Substitutions in an antibody Fv against a DUF1364 domain-containing protein

The target was a DUF1364 domain-containing protein from Pseudomonadota: MAKIVCKKARNSARGEDCTFNILEVCNFNSETTVLCHLPDGAKGMGMKSCDLTSAAYGCSSCHDVVDGRVYDDKYQEHSEWYMRRAQTRTLRRMIVIGVVKFG

The starting Fv, with VH and VL each numbered sequentially, was: VH: QVQLVQSGAEVKKPGASVKVSCKASGYTYTLRSANWMRQAPGQGLEWMGWIFAHGGTTTYADKFQGRVTFTLDTSISTAYMELSRLRSDDTAVYYCARHSDNDNYYLLYWGQGTLVTVSS VL: DVVMTQSPLSLPVTLGQPASISCRSSQSLLSNNGDNRLHWYLQKPGQSPQLLIYLASNRESGVPDRFSGSGSGTDFTLKISRVEAEDVGVYYCMQQLGRYITFGQGTKLEIK

Here is the predicted structure of the unmutated complex.
């Protein structure tokens, strides 16, 4: 499985709004935002960052929860919804700011 | 339905400290964040800052930095605001509030307010 | 610091007439997620503030449909199509673009 890696996408994250906004977890601190890796069919390949097909902008607090370093019951109950929303928001934002283009 | 109940009114002398509590009840999730506001007599709302339990993260409005401390005891769903070195212009109604259940963008649940009077 | 400026600060209104309150921010409140992070609250006499409108234009559950919000970026408006006696109080706009919150000065609505 080929990993889609984009340095421009990774470098675009700082200063962007968190796209997860996990209830009572999100810190709203855009200075902490990184490009977070989401679980997908690339699991087990040993590299999770910078794959645009499974990535989202996340603040440090949401990132900790999404990566499983911190448990949050609300996130666990609704994780697919949070990840889908975050992925959609991130792709739309990347198009708007020119990180992703069609054609 | 979330309900926030604050501790009762207090009268303090200049130089003292006050600690206001805010207890959440009537919902399935533990209280893990709180915002604090105050309103001096005849004045508008003023945000003091917020706390959430994840990582112990606090943000204080610049005006209150160094005089206010927020704490949160998730085991009893109670947030606390302590304001030190009180002055007469700290006389106000103090409110706790929590955001909506589905997003972190706006304050939906408000406590009833706690009057703190600072007089000599 | 994001400064929120309301106009007017005092709004006497004849019962049954429309009312309009303006809120202007010192910087755009349009988040990168596409939301305008501007909210409207009413504080009735002797009560805690209550949410009316969230994210510029969405009416909170239980709020009468005579209340509406509009605007984007830096300029926002709260409208009441027909003022009723229960609408008396102080209206605040509030922003939460990032981790800092600021309120407008408040607009006192009274029946004349």
């Amino acid at each position: 499985m080929a990993k889609i890696v984009c340095k421009k996408a990774r470098n675009s994250a700082r200063g962007e709004d968190c796209t997860f906004n996990i209830l009572e977890v999100c810190n709203f601190n855009s200075e902490t935002t990184v490009l977070c890796h989401l679980p997908d069919g690339a699991k087990g390949m040993g590299m999770k960052s910078c794959d645009l097909t499974s990535a989202a902008y996340g603040c440090s607090s949401c990132h900790d929860v999404v990566d499983g370093r911190v448990y949050d019951d609300k996130y666990q109950e609704h994780s697919e919804w949070y990840m889908r929303r975050a992925q959609t928001r991130t792709l739309r934002r990347m198009i708007v700011i020119g990180v992703v283009k069609f054609g | 339905q979330v309900q926030l109940v604050q501790s009762g009114a207090e009268v303090k002398k200049p130089g003292a400290s006050v600690k206001v509590s805010c207890k959440a009840s009537g919902y399935t999730y533990t209280l893990r964040s709180a915002n604090w506001m105050r309103q001096a007599p005849g004045q508008g709302l003023e945000w003091m800052g917020w706390i959430f339990a994840h990582g112990g993260t606090t943000t204080y409005a610049d005006k209150f930095q160094g005089r206010v401390t927020f704490t949160l005891d998730t085991s009893i769903s109670t947030a606390y605001m302590e304001l030190s070195r009180l002055r007469s212009d700290d006389t106000a109604v103090y409110y706790c509030a929590r955001h909506s259940d589905n997003d972190n963008y706006y304050l939906l649940y408000w406590g009833q307010g706690t009057l703190v009077t600072v007089s000599s | 610091d994001v400064v929120m400026t309301q106009s007017p600060l005092s709004l006497p209104v004849t019962l049954g007439q429309p009312a309009s309150i303006s809120c202007r921010s010192s910087q755009s409140l349009l988040s990168n997620n596409g939301d305008n992070r501007l909210h409207w609250y009413l504080q009735k006499p002797g009560q805690s503030p209550q949410l009316l409108i969230y994210l510029a234009s969405n009416r909170e559950s239980g709020v009468p449909d005579r209340f509406s919000g509009s605007g984007s970026g830096t300029d926002f408006t709260l409208k009441i199509s027909r003022v009723e006696a229960e609408d008396v109080g102080v209206y605040y706009c509030m922003q939460q673009l990032g981790r800092y919150i600021t309120f407008g000065q408040g607009t006192k609505l009274e029946i004349k």

All structures and effects on binding are computational predictions, and none has been measured by experiment.

Design 1. VL G98R replaced a CDR-L3 glycine that only grazed target Phe28. When it was modeled, the stability of the complex was essentially unaffected. The arginine formed a salt bridge with target Asp17, but VL Asn32 lost its hydrogen bond to target Arg93, which may have offset the gain. The starting Fv remained the working design.

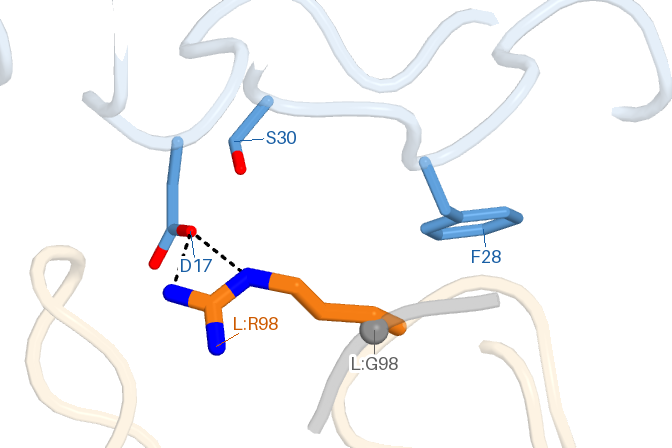
VL G98R is shown with the old residue in gray, the new one in orange, and target Asp17, Phe28 and Ser30 in blue. Here and below, any dashes link polar atoms that lie close in one sampled model; some don't hold up in repeat predictions, and the text doesn't count them.

Design 2. VH H54D replaced a CDR-H2 histidine that rested against target Val25 and Val70. In this mutant, predicted binding was diminished, and the histidine stayed. The complex could not be modeled reliably, so no new contacts could be assigned. A short, charged side chain plausibly suited the two valines poorly.

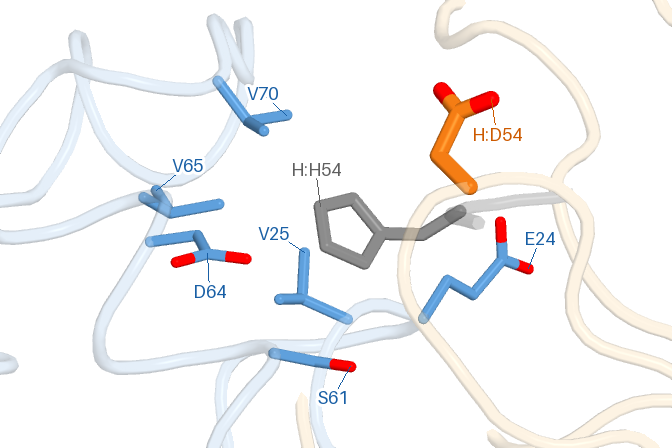
VH H54D is shown with target Val25, Ser61, Asp64 and Val70.

Design 3. VH F52L replaced a CDR-H2 phenylalanine lying against target Glu24 and Val25. Introducing it gave an improvement in predicted binding. Leucine kept both contacts and reached target Asn27, while the backbones of VH Arg32 and Ser33 gained hydrogen bonds to target Glu24. The smaller hydrophobic side chain may have let this target loop settle closer. This became the working design.

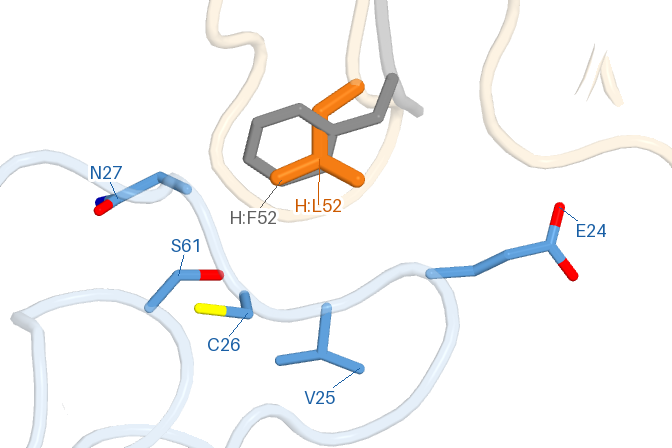
VH F52L is shown with target Glu24, Val25 and Asn27.

Design 4. VL N32S and N33L altered CDR-L1. Asn32 had hydrogen-bonded to target Glu16 and Asp17 and touched Arg93, while Asn33 had bonded to the target Cys18 backbone and touched Arg89. When the pair was modeled, the complex was about as stable as before, and neither was kept. Serine contacted target Asp17 and Arg93, and leucine lay against Asp17 and Arg89, so new packing perhaps balanced the lost hydrogen bonds.

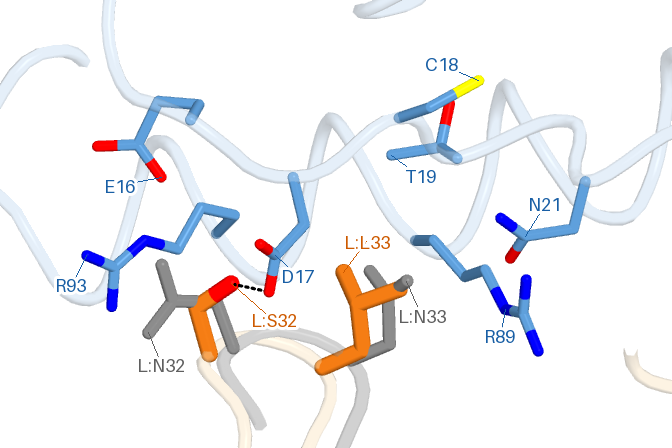
VL N32S and N33L are shown with target Glu16, Asp17, Cys18, Arg89 and Arg93.

Design 5. VL R37Y and G98P replaced residues in marginal contact with target Asp17 and Phe28, respectively. The mutant's predicted binding was diminished, and it was set aside. Proline packed against target Phe28, but tyrosine found no lasting partner. Losing a positive charge near target Asp17 or stiffening CDR-L3 could have been responsible.

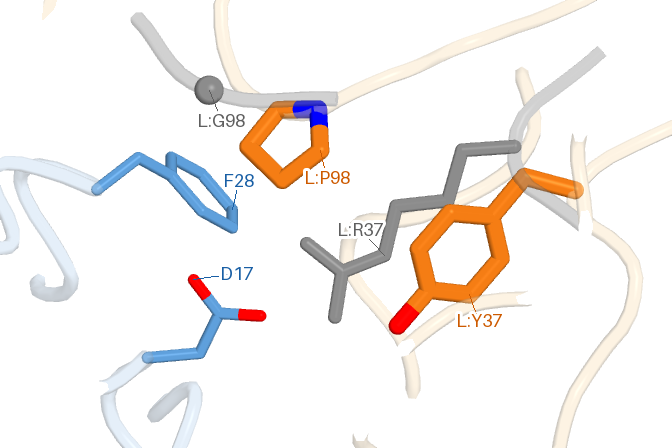
VL R37Y and G98P are shown with target Asp17 and Phe28.

Design 6. VH L31F and N104R came together. Leu31 had brushed target Glu24, whereas Asn104 had hydrogen-bonded to the backbone of target Asn21, Ile22 and Glu24 and touched Leu23 and Phe28. Introducing both gave no clear shift in predicted binding, and neither was kept. Phenylalanine stayed peripheral, and arginine held no stable contact. New hydrogen bonds from VH Thr30 to target Asp73, and packing of VH His99 against target Phe28, may have compensated.

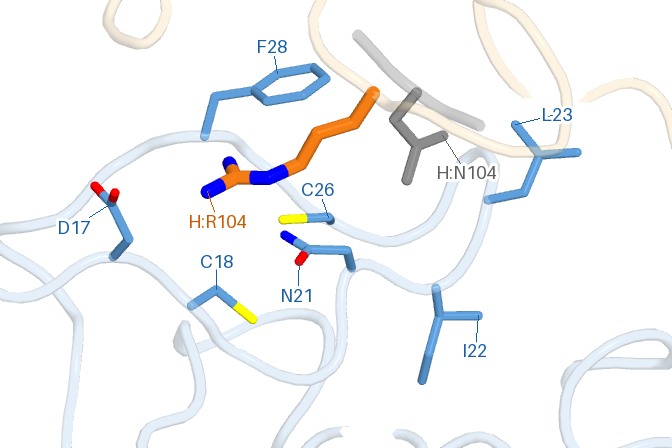
VH N104R is shown with target Asn21, Ile22, Leu23 and Phe28.

Design 7. VH D103K was combined with VL N32P and G98F. The aspartate and glycine had only skimmed target Leu23 and Phe28, respectively, while the asparagine had bonded to target Glu16 and, through its backbone, Asp17. When these were modeled, the complex was greatly destabilized, and all were dropped. Lysine found no steady partner, phenylalanine made glancing contacts, and proline touched target Asp17 and Arg93 without either hydrogen bond. Proline's lack of a backbone NH may have mattered, though its effect was not isolated.

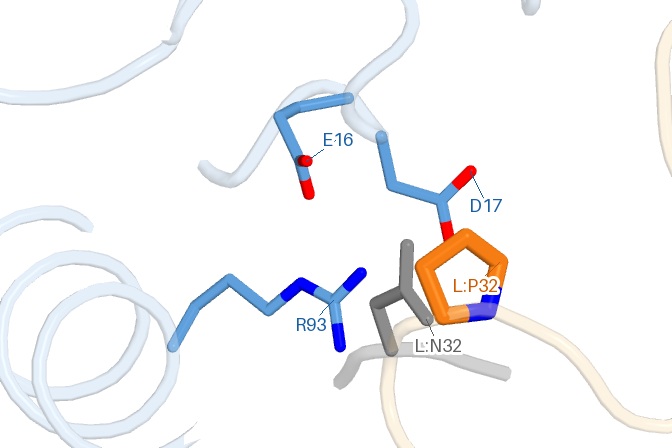
VL N32P is shown with target Glu16, Asp17 and Arg93.

Design 8. VH L31F and S100D accompanied VL N33D. The two VH residues had lightly touched target Glu24 and Leu23, respectively, and VL Asn33 had engaged target Cys18 and Arg89. In this mutant, predicted binding was preserved, and the working design stood. Both VH positions stayed marginal. VL Asp33 gave up the hydrogen bond to target Cys18 for a salt bridge with Arg89, possibly an even trade.

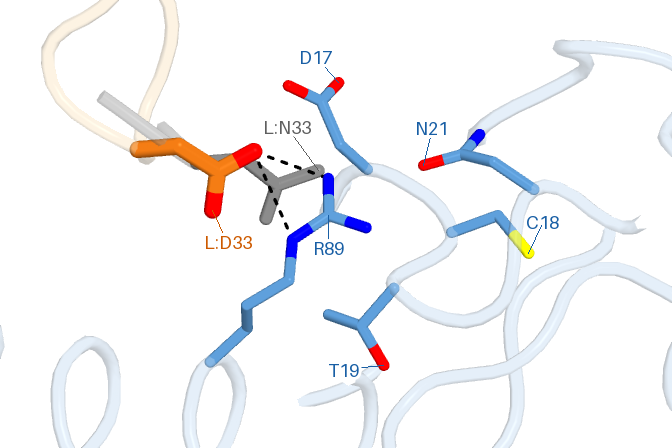
VL N33D is shown with target Cys18, Asn21 and Arg89.

Design 9. VH D103I and VL G98W replaced the residues that skimmed target Leu23 and Phe28. Introducing them gave a decline in predicted binding, so neither was retained. Isoleucine packed against target Trp81, while tryptophan scarcely reached Phe28 and Ser30. These contacts did not explain the decline.

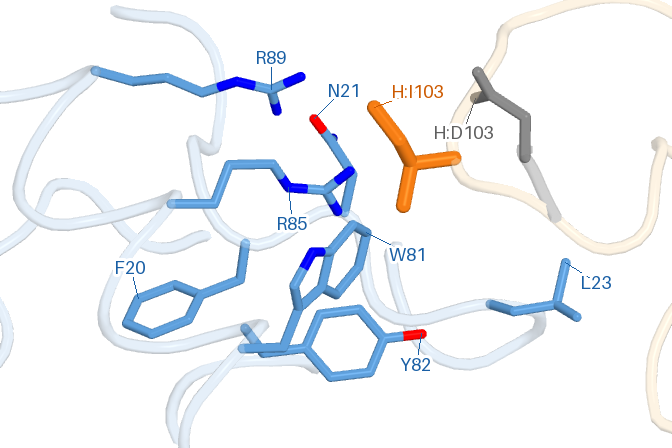
VH D103I is shown with target Leu23, Trp81, Tyr82 and Arg85.

Design 10. VH D101M and VL N32G replaced an aspartate that grazed target Leu23 and the asparagine that engaged target Glu16, Asp17 and Arg93. When they were modeled, the complex was stabilized, making this the working design. Glycine kept only the backbone bond to target Asp17, and the methionine backbone bonded to target Lys74. VH Tyr27 also met target Leu23, and VH Thr30 bonded to target Asp73. Both new residues bonded through their backbones, suggesting a benefit from loop positioning, although neither could be credited alone.

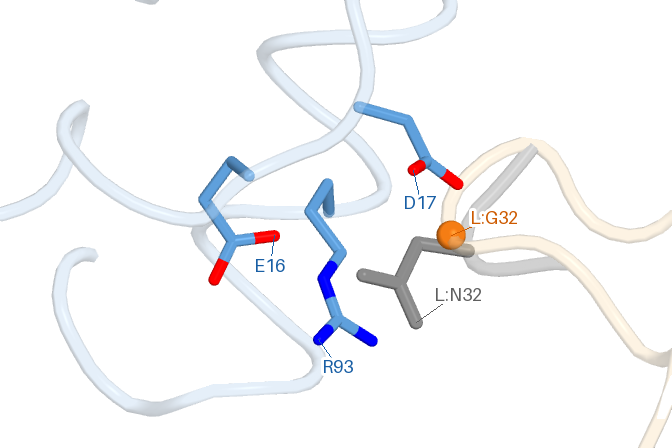
VL N32G is shown with target Glu16, Asp17 and Arg93.

Design 11. VH R32K and H99W were combined with VH M101D, which restored the aspartate. Arg32 had formed salt bridges with target Asp72 and Asp73 and a backbone bond to Glu24. His99 had brushed target Leu23, and Met101 had bonded to target Lys74. The mutant's predicted binding was enhanced, and it became the working design. Lysine kept both salt bridges, lysine and tryptophan packed against target Glu24, and aspartate preserved the backbone bond to Lys74. VH Asp103 gained a salt bridge with target Lys74 and a bond to the Leu23 backbone. Together these gains probably outweighed the hydrogen bonds that VH Asn104 lost.

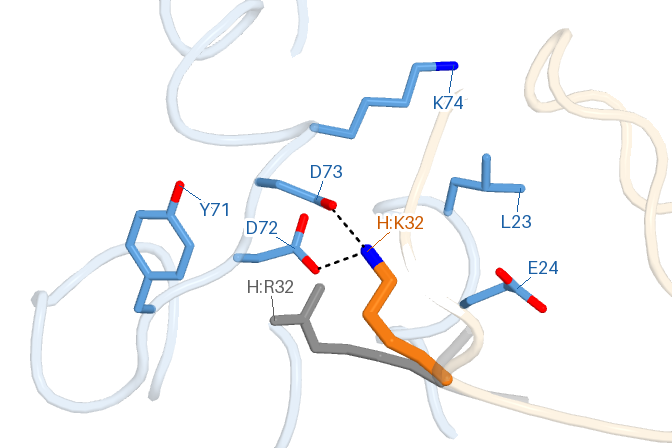
VH R32K is shown with target Glu24, Asp72 and Asp73.

Design 12. VH L52I came with VL Q96N and G98R. The leucine had touched target Glu24 and Asn27, the glutamine had rested against target Phe28, and the glycine had grazed that same ring. Introducing them gave no appreciable shift in predicted binding, and none was kept. Isoleucine touched target Val25 and Asn27, and arginine again paired with Asp17. The shorter asparagine lost hold of Phe28, perhaps canceling any gain.

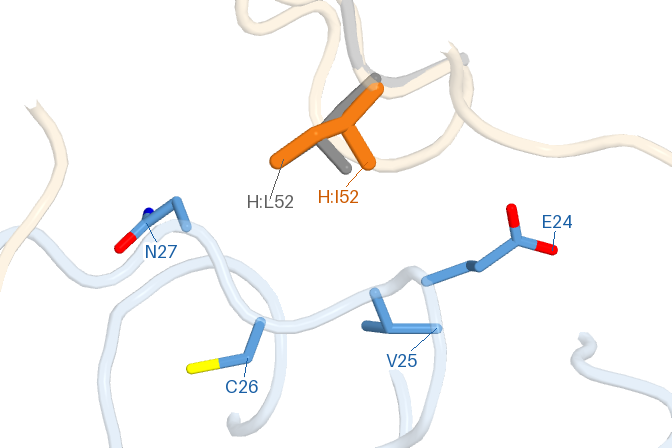
VH L52I is shown with target Glu24, Val25 and Asn27.

Design 13. VH S33R and W50I replaced a serine hydrogen-bonded to target Glu24 and a tryptophan lying against target Asn27 and Phe28. When they were modeled, the complex was destabilized, and both were discarded. Arginine touched target Glu24 and bonded to the Cys26 backbone, but isoleucine made no persistent contact. Loss of the broad aromatic surface was a plausible cause, though it was not tested alone.

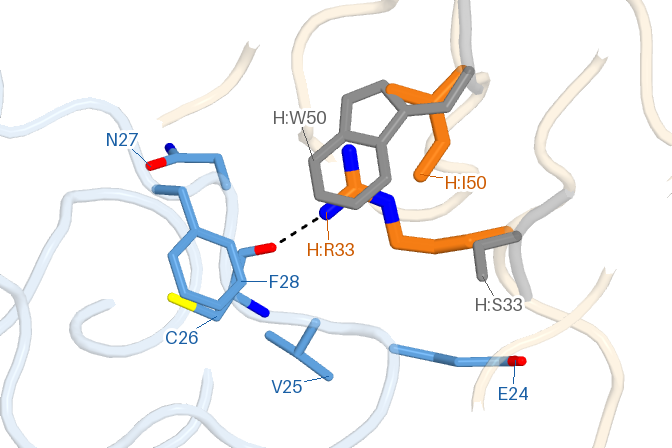
VH S33R and W50I are shown with target Glu24, Cys26, Asn27 and Phe28.

Design 14. VH D103E lengthened an aspartate that by now paired with target Lys74, hydrogen-bonded to Tyr82 and the Leu23 backbone, and lay against Trp81 and Tyr82. In this mutant, predicted binding was preserved, and the aspartate stayed. Glutamate kept the same partners, with packing in place of the bond to target Leu23, suggesting room for either acidic side chain.

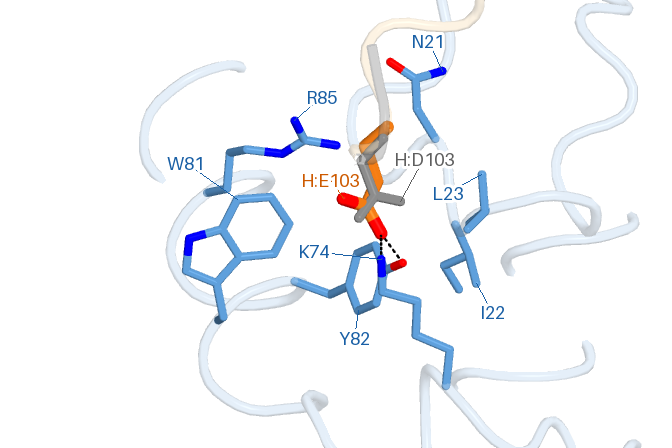
VH D103E is shown with target Leu23, Lys74, Trp81 and Tyr82.

Design 15. VH S33K replaced the serine that touched and hydrogen-bonded to target Glu24. Introducing it gave no real shift in predicted binding, so serine was retained. Lysine packed against Glu24 and bonded to it through its own backbone. No salt bridge appeared, which may be why the added charge brought no benefit.

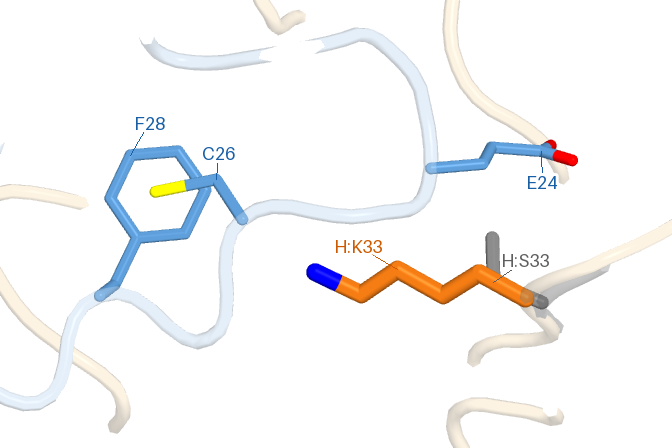
VH S33K is shown with target Glu24, Cys26 and Phe28.

Design 11 was the best overall and was predicted to bind far better than the starting Fv, with a confidently modeled interface. It carried VH R32K, F52L and H99W and VL N32G: VH: QVQLVQSGAEVKKPGASVKVSCKASGYTYTLKSANWMRQAPGQGLEWMGWILAHGGTTTYADKFQGRVTFTLDTSISTAYMELSRLRSDDTAVYYCARWSDNDNYYLLYWGQGTLVTVSS VL: DVVMTQSPLSLPVTLGQPASISCRSSQSLLSGNGDNRLHWYLQKPGQSPQLLIYLASNRESGVPDRFSGSGSGTDFTLKISRVEAEDVGVYYCMQQLGRYITFGQGTKLEIK

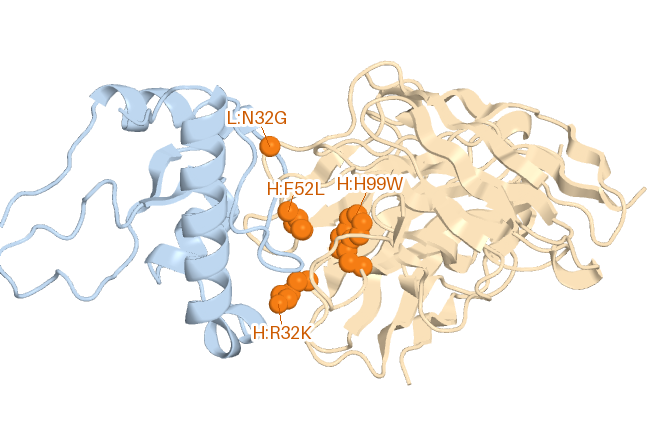
The whole complex is shown with the target in pale blue, the Fv in pale orange, and side chains that differ from the start as orange spheres.

The predictions favored a binder that enclosed the target loop from Asn21 to Phe28. Target Glu24 was central, with a salt bridge from VH Arg98, a hydrogen bond from VH Ser33, and packing from VH Lys32, Leu52 and Trp99. Leucine over phenylalanine at VH 52 was the only predicted gain traced to a single substitution. The aromatic VH Trp50 and Tyr105, along with VL Gln96 and Arg99, covered target Phe28.

Around that center, the models favored complementary charges: a basic residue at VH 32 for target Asp72 and Asp73, either acidic residue at VH 103 for target Lys74, and VL Asp35 opposite target Arg89. VL 32 reached target Asp17 through its backbone, for which glycine sufficed. Extra salt bridges from VL 33 or 98 brought no net predicted gain in the designs that carried them.

The predictions argued against aspartate in place of VH His54, which lay against target Ser61, Asp64 and Val70 in the best design. Other warnings came only from combined substitutions and were less certain: proline at VL 32, tyrosine at VL 37, proline or large aromatics at VL 98, lysine or isoleucine at VH 103, and arginine at VH 33 together with the loss of VH Trp50.